Residue replacements in a nanobody against a WbqC-like protein

The target was a WbqC-like protein from unclassified Bacteroidota, possibly a single domain of it.

Target sequence: MIILSSHYLPCIEWFRALLSEQDVIIDIHEHFLKQTYRNRANILSSNGKLALSIPVKKFANHTPIVDIKIENGFPWQHQHWQAIVSAYNSAPYFLYYQDYFKPLFEKEFTSLVEWNTELLKVCLKLMKLDLSIQYSDNYYKCMSDDVDYRMLISPKNKEEVITPTYHQVFSEKLLFEPNLSIVDVLFNHGPRWKEFL

Starting nanobody: EVQLVESGGGLVQPGGSLRLSCAASGSTFDILIMAWYRQAPGKGRELVAGISSKGRTNYADSVKGRFTISRDNAKNTLYLQMNSLRPEDTAVYYCAFLILDLSTDEYYDYWGQGTLVTVSS

Predicted structure:
């Protein structure tokens, strides 16, 4: 069993684990951790790597991620969408793919997991993947044959992620940025996304 | 199978105009994006302009206000009206289509072979 966390616009590494041909469970009853991909996604802007962080309401220690609420008192959806448009307006496939993402950024969400899940469904639809994603009912206890990514796929992990290089919007000005949100691959390469995982 | 045929390239003086076209042949597909790319000598291929099936457009900053992209859905044809041409616009221009193949329910991208545009006095 591959064990994943619920992530915001998950990175390439997360998708490689999802698509490893093993059974996958997303643990939505794990405790939420700040400053992780659970509420943060990295994209490539004209000024370099940009973290989009979803503000969350105050929560107690040991709060399951399924109980984490989004702080909608900030215009974060508008800010994140404008950042995505600015970063990817020149990407070949954004012109069409944006119509699948934009409605979600115009609709209010209170649950972080629900938000992450709806965005994941859009990614899978555009990738033409028909996956049955299993979600935990309780904290998933890791067994000896499981591969647990909940603490390994993190913006704090400085271990090199070995992925193919590919064209990014600002490659004329910026060095290649590995392991960004999957949307970087989708917006630049569309149906050829498999080549870059 | 989809085949893309480009036309309209040529030699033009600075300040002149050209109209490029690209027609798709074939059936059983939806054309989701039509786009023009260009590749100048010694440079990578860059997006010039794109247009979606819903009419949404984008343009490279270097061509905004000078180039106009349009599509004729009845003829599966893409156009690029290029006005106020500059020597920097000299490149091979490629059309590219993103399609949904209705028989396979898969996305594919197709490219033309390119048409040369030369802007010089």
């Amino acid at each position: 069993m591959i064990i994943l966390s619920s992530h915001y616009l998950p990175c390439i590494e997360w998708f490689r684990a999802l698509l490893s041909e093993q059974d996958v469970i997303i643990d939505i009853h794990e405790h939420f951790l700040k400053q992780t991909y659970r509420n943060r996604a990295n994209i490539l802007s004209s000024n370099g790597k940009l973290a989009l962080s979803i503000p969350v309401k105050k929560f107690a220690n040991h709060t399951p991620i399924v109980d984490i609420k989004i702080e909608n008192g900030f215009p974060w959806q508008h800010q994140h969408w404008q950042a995505i448009v600015s970063a990817y307006n020149s990407a070949p496939y954004f012109l069409y793919y944006q119509d699948y993402f934009k409605p979600l950024f115009e609709k209010e969400f209170t649950s972080l997991v629900e938000w992450n899940t709806e965005l994941l469904k859009v990614c899978l639809k555009l990738m033409k993947l028909d996956l049955s994603i299993q979600y935990s009912d309780n904290y998933y206890k890791c067994m000896s044959d499981d591969v647990d990514y909940r603490m390994l796929i993190s913006p704090k992990n400085k271990e090199e992620v070995i992925t193919p290089t590919y064209h990014q919007v600002f490659s004329e000005k910026l060095l290649f940025e590995p392991n960004l949100s999957i949307v970087d691959v989708l917006f630049n390469h569309g149906p050829r996304w498999k080549e870059f995982l | 199978e989809v085949q893309l045929v480009e036309s309209g390239g040529g030699l033009v003086q600075p300040g002149g105009s050209l109209r490029l076209s690209c027609a798709a042949s074939g059936s059983t597909f939806d054309i989701l994006i039509m786009a023009w790319y260009r590749q100048a000598p010694g440079k990578g291929r860059e997006l010039v302009a794109g247009i979606s099936s819903k009419g949404r457009t984008n343009y490279a900053d270097s061509v905004k206000g000078r180039f106009t992209i349009s599509r004729d859905n009845a003829k599966n044809t893409l156009y690029l009206q290029m006005n106020s041409l500059r020597p920097e616009d000299t490149a091979v221009y490629y059309c590219a289509f993103l399609i949904l193949d209705l028989s396979t329910d898969e996305y594919y991208d197709y490219w033309g072979q390119g048409t040369l545009v030369t802007v010089s006095s």

The site centred on the target's loop from N89 to Y93 and the adjoining helical residues L95 to K102, flanked by L126, K128, P191 and R192. It mixed aromatic and aliphatic surface with charged groups. Both chains are numbered sequentially, without an antibody numbering scheme. All structures, and all verdicts on whether binding improved, declined or held, came from computation rather than measurement. Every replacement was made in the nanobody and compared with the incumbent, the best design so far.

1. S52D/D109Q made predicted binding far weaker, leaving no reliable pose. In the starting design, S52 of CDR2 rested on target L95, while D109 of CDR3 formed a hydrogen bond with target Y93 and a salt bridge with R192. Glutamine could not supply that charge, and aspartate put a charge beside a leucine; either might have been responsible.

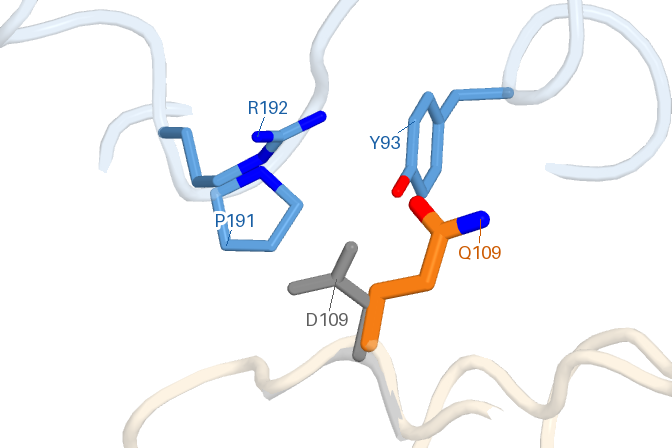
D109Q, laid onto the earlier pose, near target Y93, P191 and R192, with the old side chain gray, the new one orange and target residues blue. Only one of the repeated predictions is pictured each time, with dashes for its possible hydrogen bonds; the text follows the consensus of the predictions, so the two can differ.

2. With S52V/Y108V, predicted affinity was about the same. Valine at 52 kept target L95 and reached Y96, while position 108 in CDR3 still only grazed target P191. Binder N58 gained a hydrogen bond to target N89, but binder I33 and N58 left L95, and binder K54 lost its salt bridge to D99. Gains and losses may have cancelled.

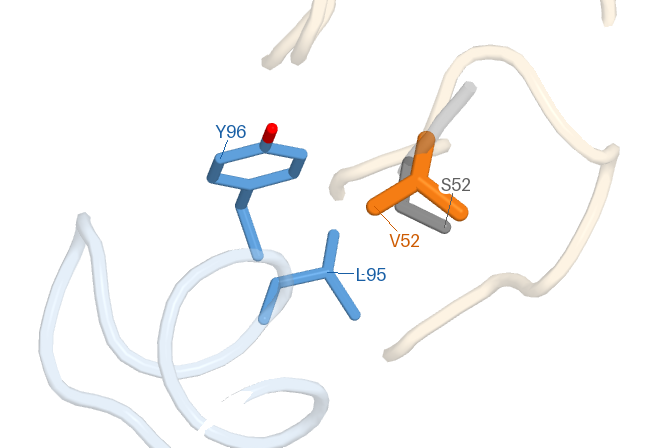
S52V with target L95 and Y96.

3. I51L/N58Y raised predicted affinity and gave a new incumbent. In CDR2, position 58 exchanged a hydrogen bond to the backbone of target N89, and contact with L95, for packing against N89 and S90. Position 51 remained marginal, and binder K54 lost its salt bridge. The broad ring plausibly covered the loop better, although it was not tested alone.

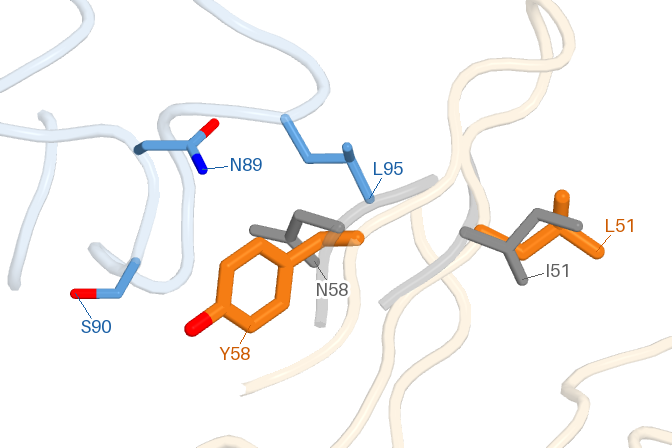
N58Y and I51L with target N89, S90 and L95.

4. Predicted affinity fell sharply with Y107I. This CDR3 tyrosine had lain against target L126, K128 and P191; isoleucine kept the latter two but missed L126. Binder D109 also left P191, though binder L98 gained target Y96. A shorter, branched side chain apparently could not span this patch.

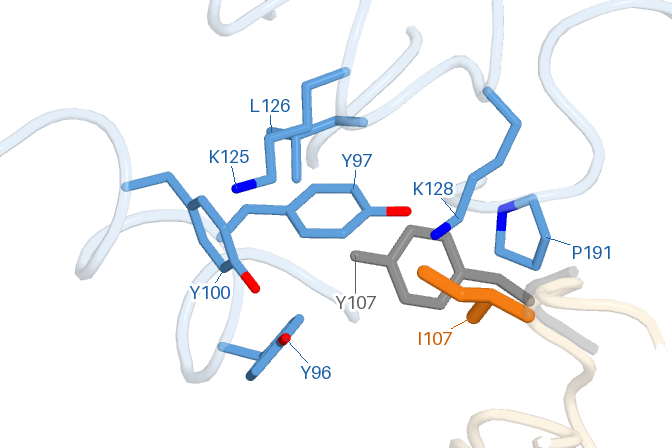
Y107I amid target residues including L126, K128 and P191.

5. For S52D/E106D, predicted binding was much weaker and the complex could not be placed with confidence. E106 of CDR3 had packed against target K128, which the shorter aspartate might not reach. Aspartate at 52 was shared with trial 1, casting suspicion on an acid beside target L95 and near D99.

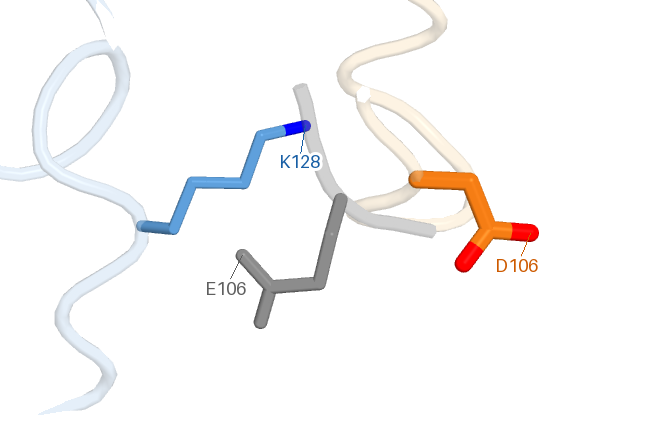
E106D with target K128.

6. I33R/T57V lowered predicted affinity greatly, with no dependable pose. I33 of CDR1 had nestled against target Y93, L95 and Y96, whereas T57 of CDR2 only brushed L95. Forcing a charged arginine into that hydrophobic cluster was the likelier cause.

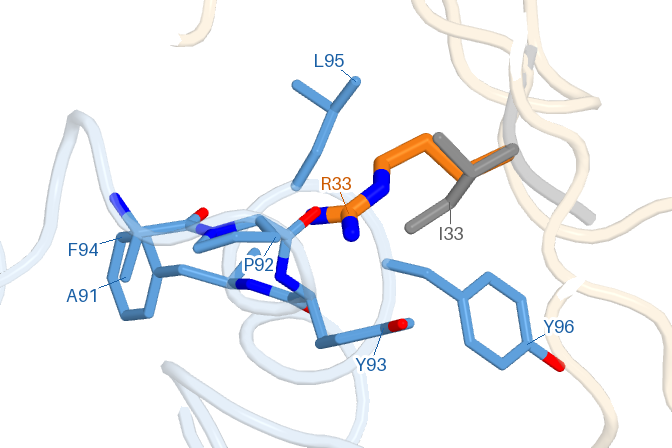
I33R, laid onto the earlier pose, near target residues including Y93, L95 and Y96.

7. Y58A/D109N also gave far weaker predicted binding and an uncertain pose. Alanine removed the ring covering target N89 and S90. Asparagine preserved the shape of the aspartate that contacted target Y93, P191 and R192, but lacked the charge for a salt bridge. The two effects could not be separated.

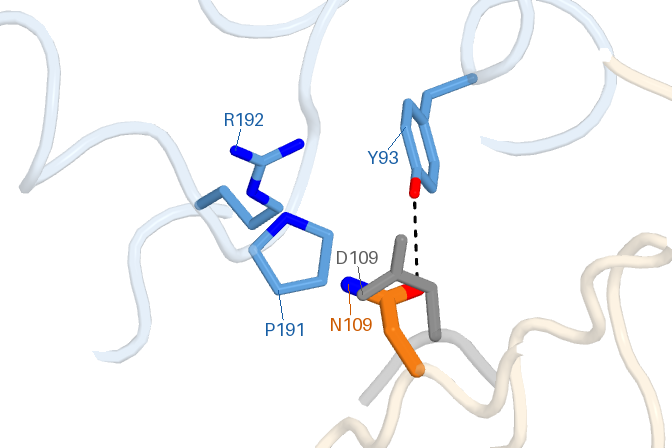
D109N with target Y93, P191 and R192.

8. T28S/S52N left predicted affinity essentially unchanged. Position 28 in CDR1 had no persistent contact in either form. Asparagine at 52 stayed against target L95 and added hydrogen bonds to its backbone and to D99, while binder L98 gained target Y96. The new bonds may merely have replaced bonds to water.

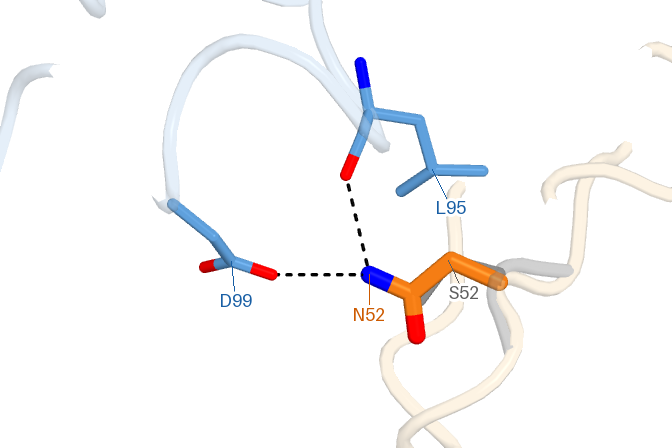
S52N with target L95 and D99.

9. Predicted binding was weaker for S52G/Y108F. Glycine gave up most of serine's contact with target L95, while phenylalanine, like tyrosine, hardly met target P191. Binder L98 again gained target Y96. Lost packing or a more flexible CDR2 could account for the decline, though Y108F could not be excluded.

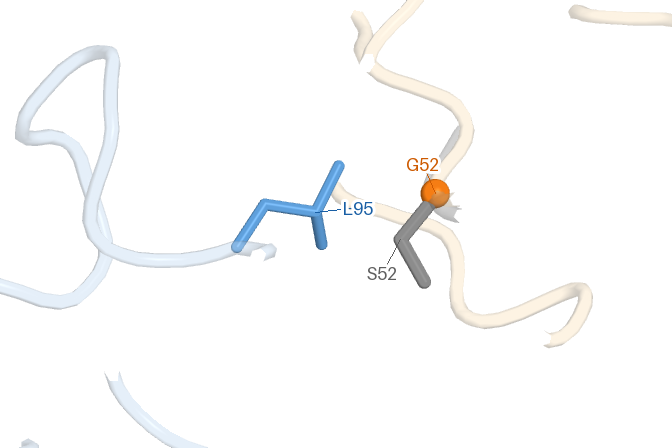
S52G with target L95.

10. L32Y/Y107R brought a steep fall in predicted affinity, and no credible pose emerged. L32 of CDR1 had packed against target Y96, where a bulkier ring might not fit. Arginine at 107 replaced an aromatic contact with a positive charge where target K128 had been a neighbour, possibly causing repulsion.

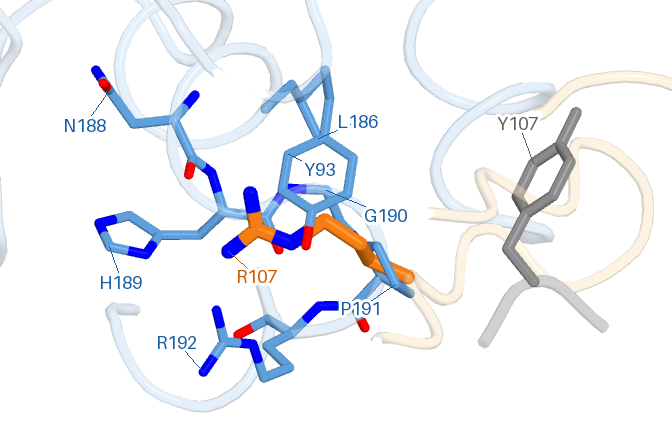
Y107R, laid onto the earlier pose, near target residues including Y93, P191 and R192.

11. With R56Y alone, predicted affinity was far lower. The CDR2 arginine had packed against target L95 and Q98 and formed a salt bridge with D99, despite the like charge of K102 nearby. Tyrosine kept L95, lost Q98 and offered D99 only a hydrogen bond. Elsewhere, binder L98 gained target Y96 and binder D109 left P191. The charge pairing seemed worth more than any relief from repulsion.

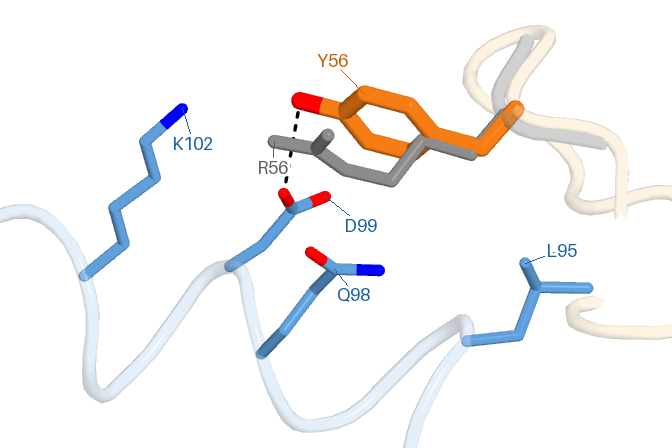
R56Y with target L95, Q98, D99 and K102.

12. R56P/Y107F weakened predicted binding severely, and the pose became unreliable. Proline could not pair with target D99 and might have distorted CDR2. Phenylalanine retained the ring that had lain on target L126, K128 and P191, without its hydroxyl. Given trial 11, the loss of arginine was the stronger suspect.

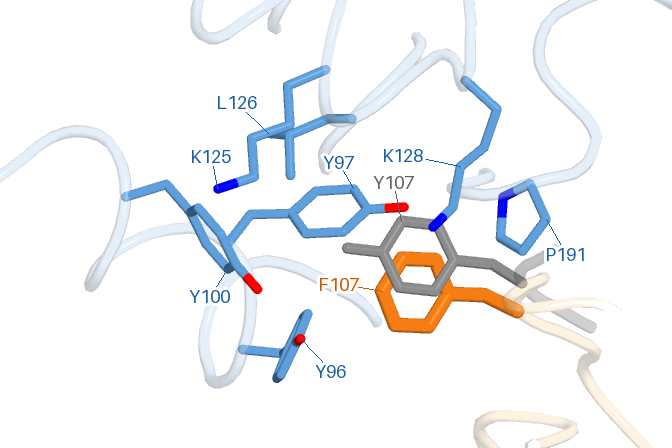
Y107F amid target residues including L126, K128 and P191.

13. Predicted binding was stronger with I33M/T57Y, which joined I51L/N58Y in the incumbent. Methionine contacted target Y93, L95 and Y96, as isoleucine had, and position 57 still only skimmed L95. However, binder Y58 now reached L95 and binder L98 reached Y96. The hydrophobic centre may have settled more snugly, but neither replacement could be credited separately.

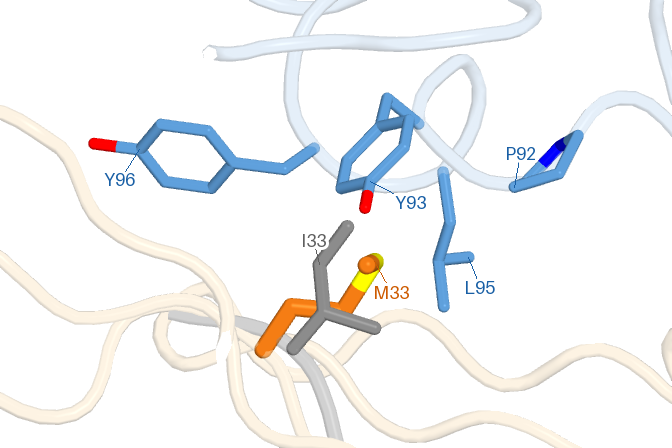
I33M with target P92, Y93, L95 and Y96.

14. Y58S/Y107F lowered predicted affinity. Serine retained only faint contact with target N89 and L95 and none with S90, whereas phenylalanine preserved the packing on target L126, K128 and P191. A backbone hydrogen bond from framework G44 to target E172 also disappeared. The contacts pointed mainly to the missing ring at 58.

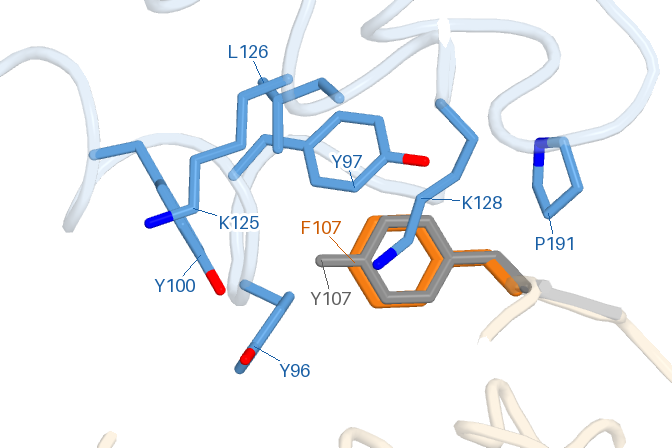
Y107F with surrounding target residues, among them L126, K128 and P191.

15. For L51I/Y58R, predicted affinity was lower. Restoring isoleucine at 51 left its slight contact with target L95 unaltered. Arginine packed on target N89 and hydrogen-bonded to its backbone and to S90, but gave up tyrosine's packing on S90 and L95. Polar bonds appeared a poor substitute for aromatic coverage, although the reversion might have contributed.

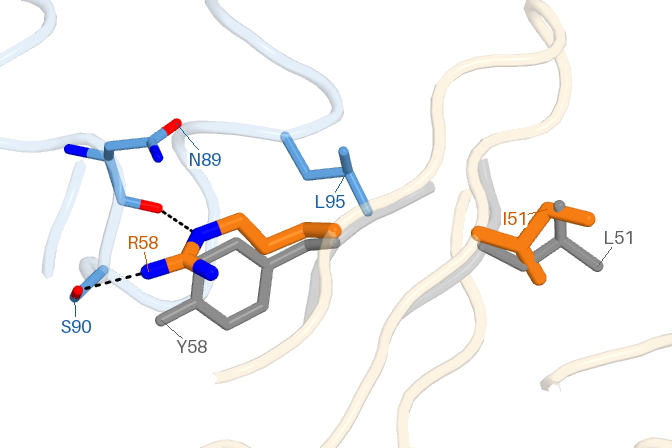
Y58R and L51I with target N89, S90 and L95.

16. L51I/D109I gave weaker predicted binding. Position 51 stayed peripheral. Isoleucine at 109 packed against target P92 and Y93, with a backbone hydrogen bond to Y93, but lost P191 and the salt bridge to R192. The interface shifted: framework Y37 moved from target P92 to S90, framework L47 gained contacts with N89 and S90, and binder M33 and G44 lost Y93 and E172, respectively. The aspartate had probably helped to fix the nanobody's orientation.

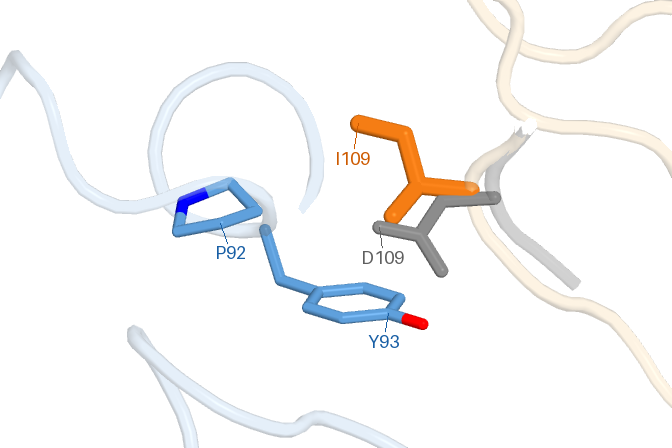
D109I with target P92 and Y93, the old binder laid onto the new pose.

17. Y107I, now on the incumbent from trial 13, made predicted affinity fall again, though less steeply. Isoleucine once more kept target K128 and P191 but missed L126, and binder G44 lost its bond to target E172. The repetition supported a need for the ring's reach.

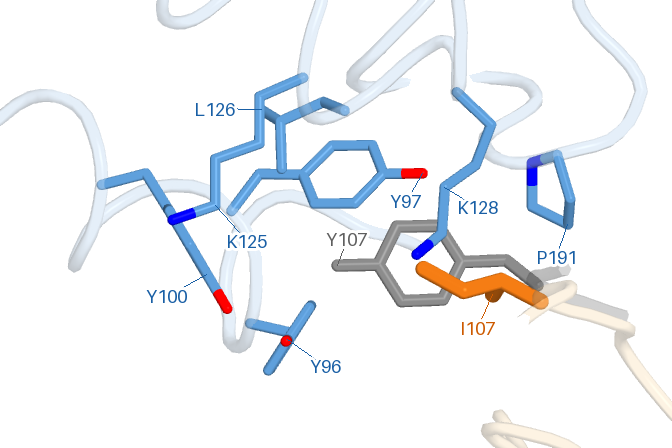
Y107I with nearby target residues, including L126, K128 and P191.

18. L100N strengthened predicted binding and was carried forward. This CDR3 position barely met target K128 either before or after, while binder K54 gained packing against the target's Y100. The contacts did not clearly explain the result; a polar side chain may simply have suited this peripheral position better than leucine.

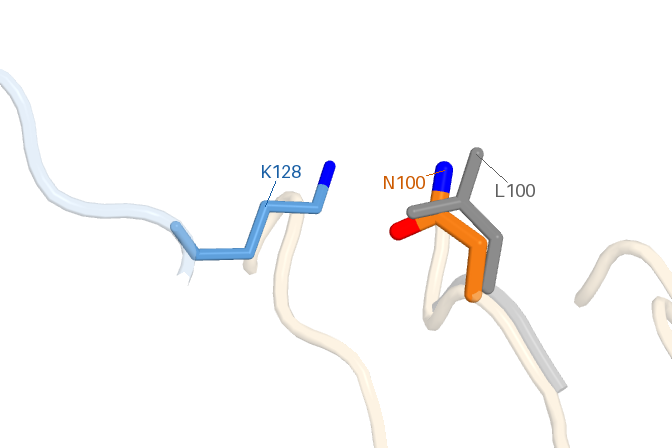
L100N with target K128.

The best design overall came from trial 18 and carried I33M/I51L/T57Y/N58Y/L100N. Its predicted affinity was far higher than the starting design's, and its interface was modelled with confidence.

Final nanobody: EVQLVESGGGLVQPGGSLRLSCAASGSTFDILMMAWYRQAPGKGRELVAGLSSKGRYYYADSVKGRFTISRDNAKNTLYLQMNSLRPEDTAVYYCAFLINDLSTDEYYDYWGQGTLVTVSS

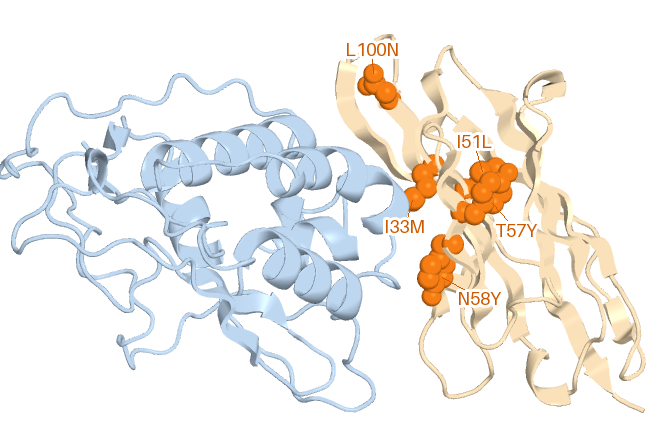
The final complex, with the target pale blue, the binder pale orange and side chains that differ from the start as orange spheres.

The predictions favored hydrophobic side chains at binder positions 32, 33 and 98 around target Y93, L95 and Y96, with methionine at 33 in the best design. They favored aromatic rings on either side: Y58 over target N89, S90 and L95, and Y107 against target L126 and K128. Charged partners completed the interface, with binder R56 pairing with target D99, binder D109 with R192, and binder D105, never varied, with K128. Position 52 tolerated serine, valine or asparagine, and the peripheral position 100 did better with asparagine than leucine.

The clearest replacements to avoid, because they were tested alone, were isoleucine at 107 and tyrosine at 56. Paired replacements also argued against arginine at 33 or 107, aspartate or glycine at 52, losing the ring at 58 and neutralizing 109. Extra hydrogen bonds did not by themselves ensure higher predicted affinity; the favored designs combined broad packing with the salt bridges at 56 and 109.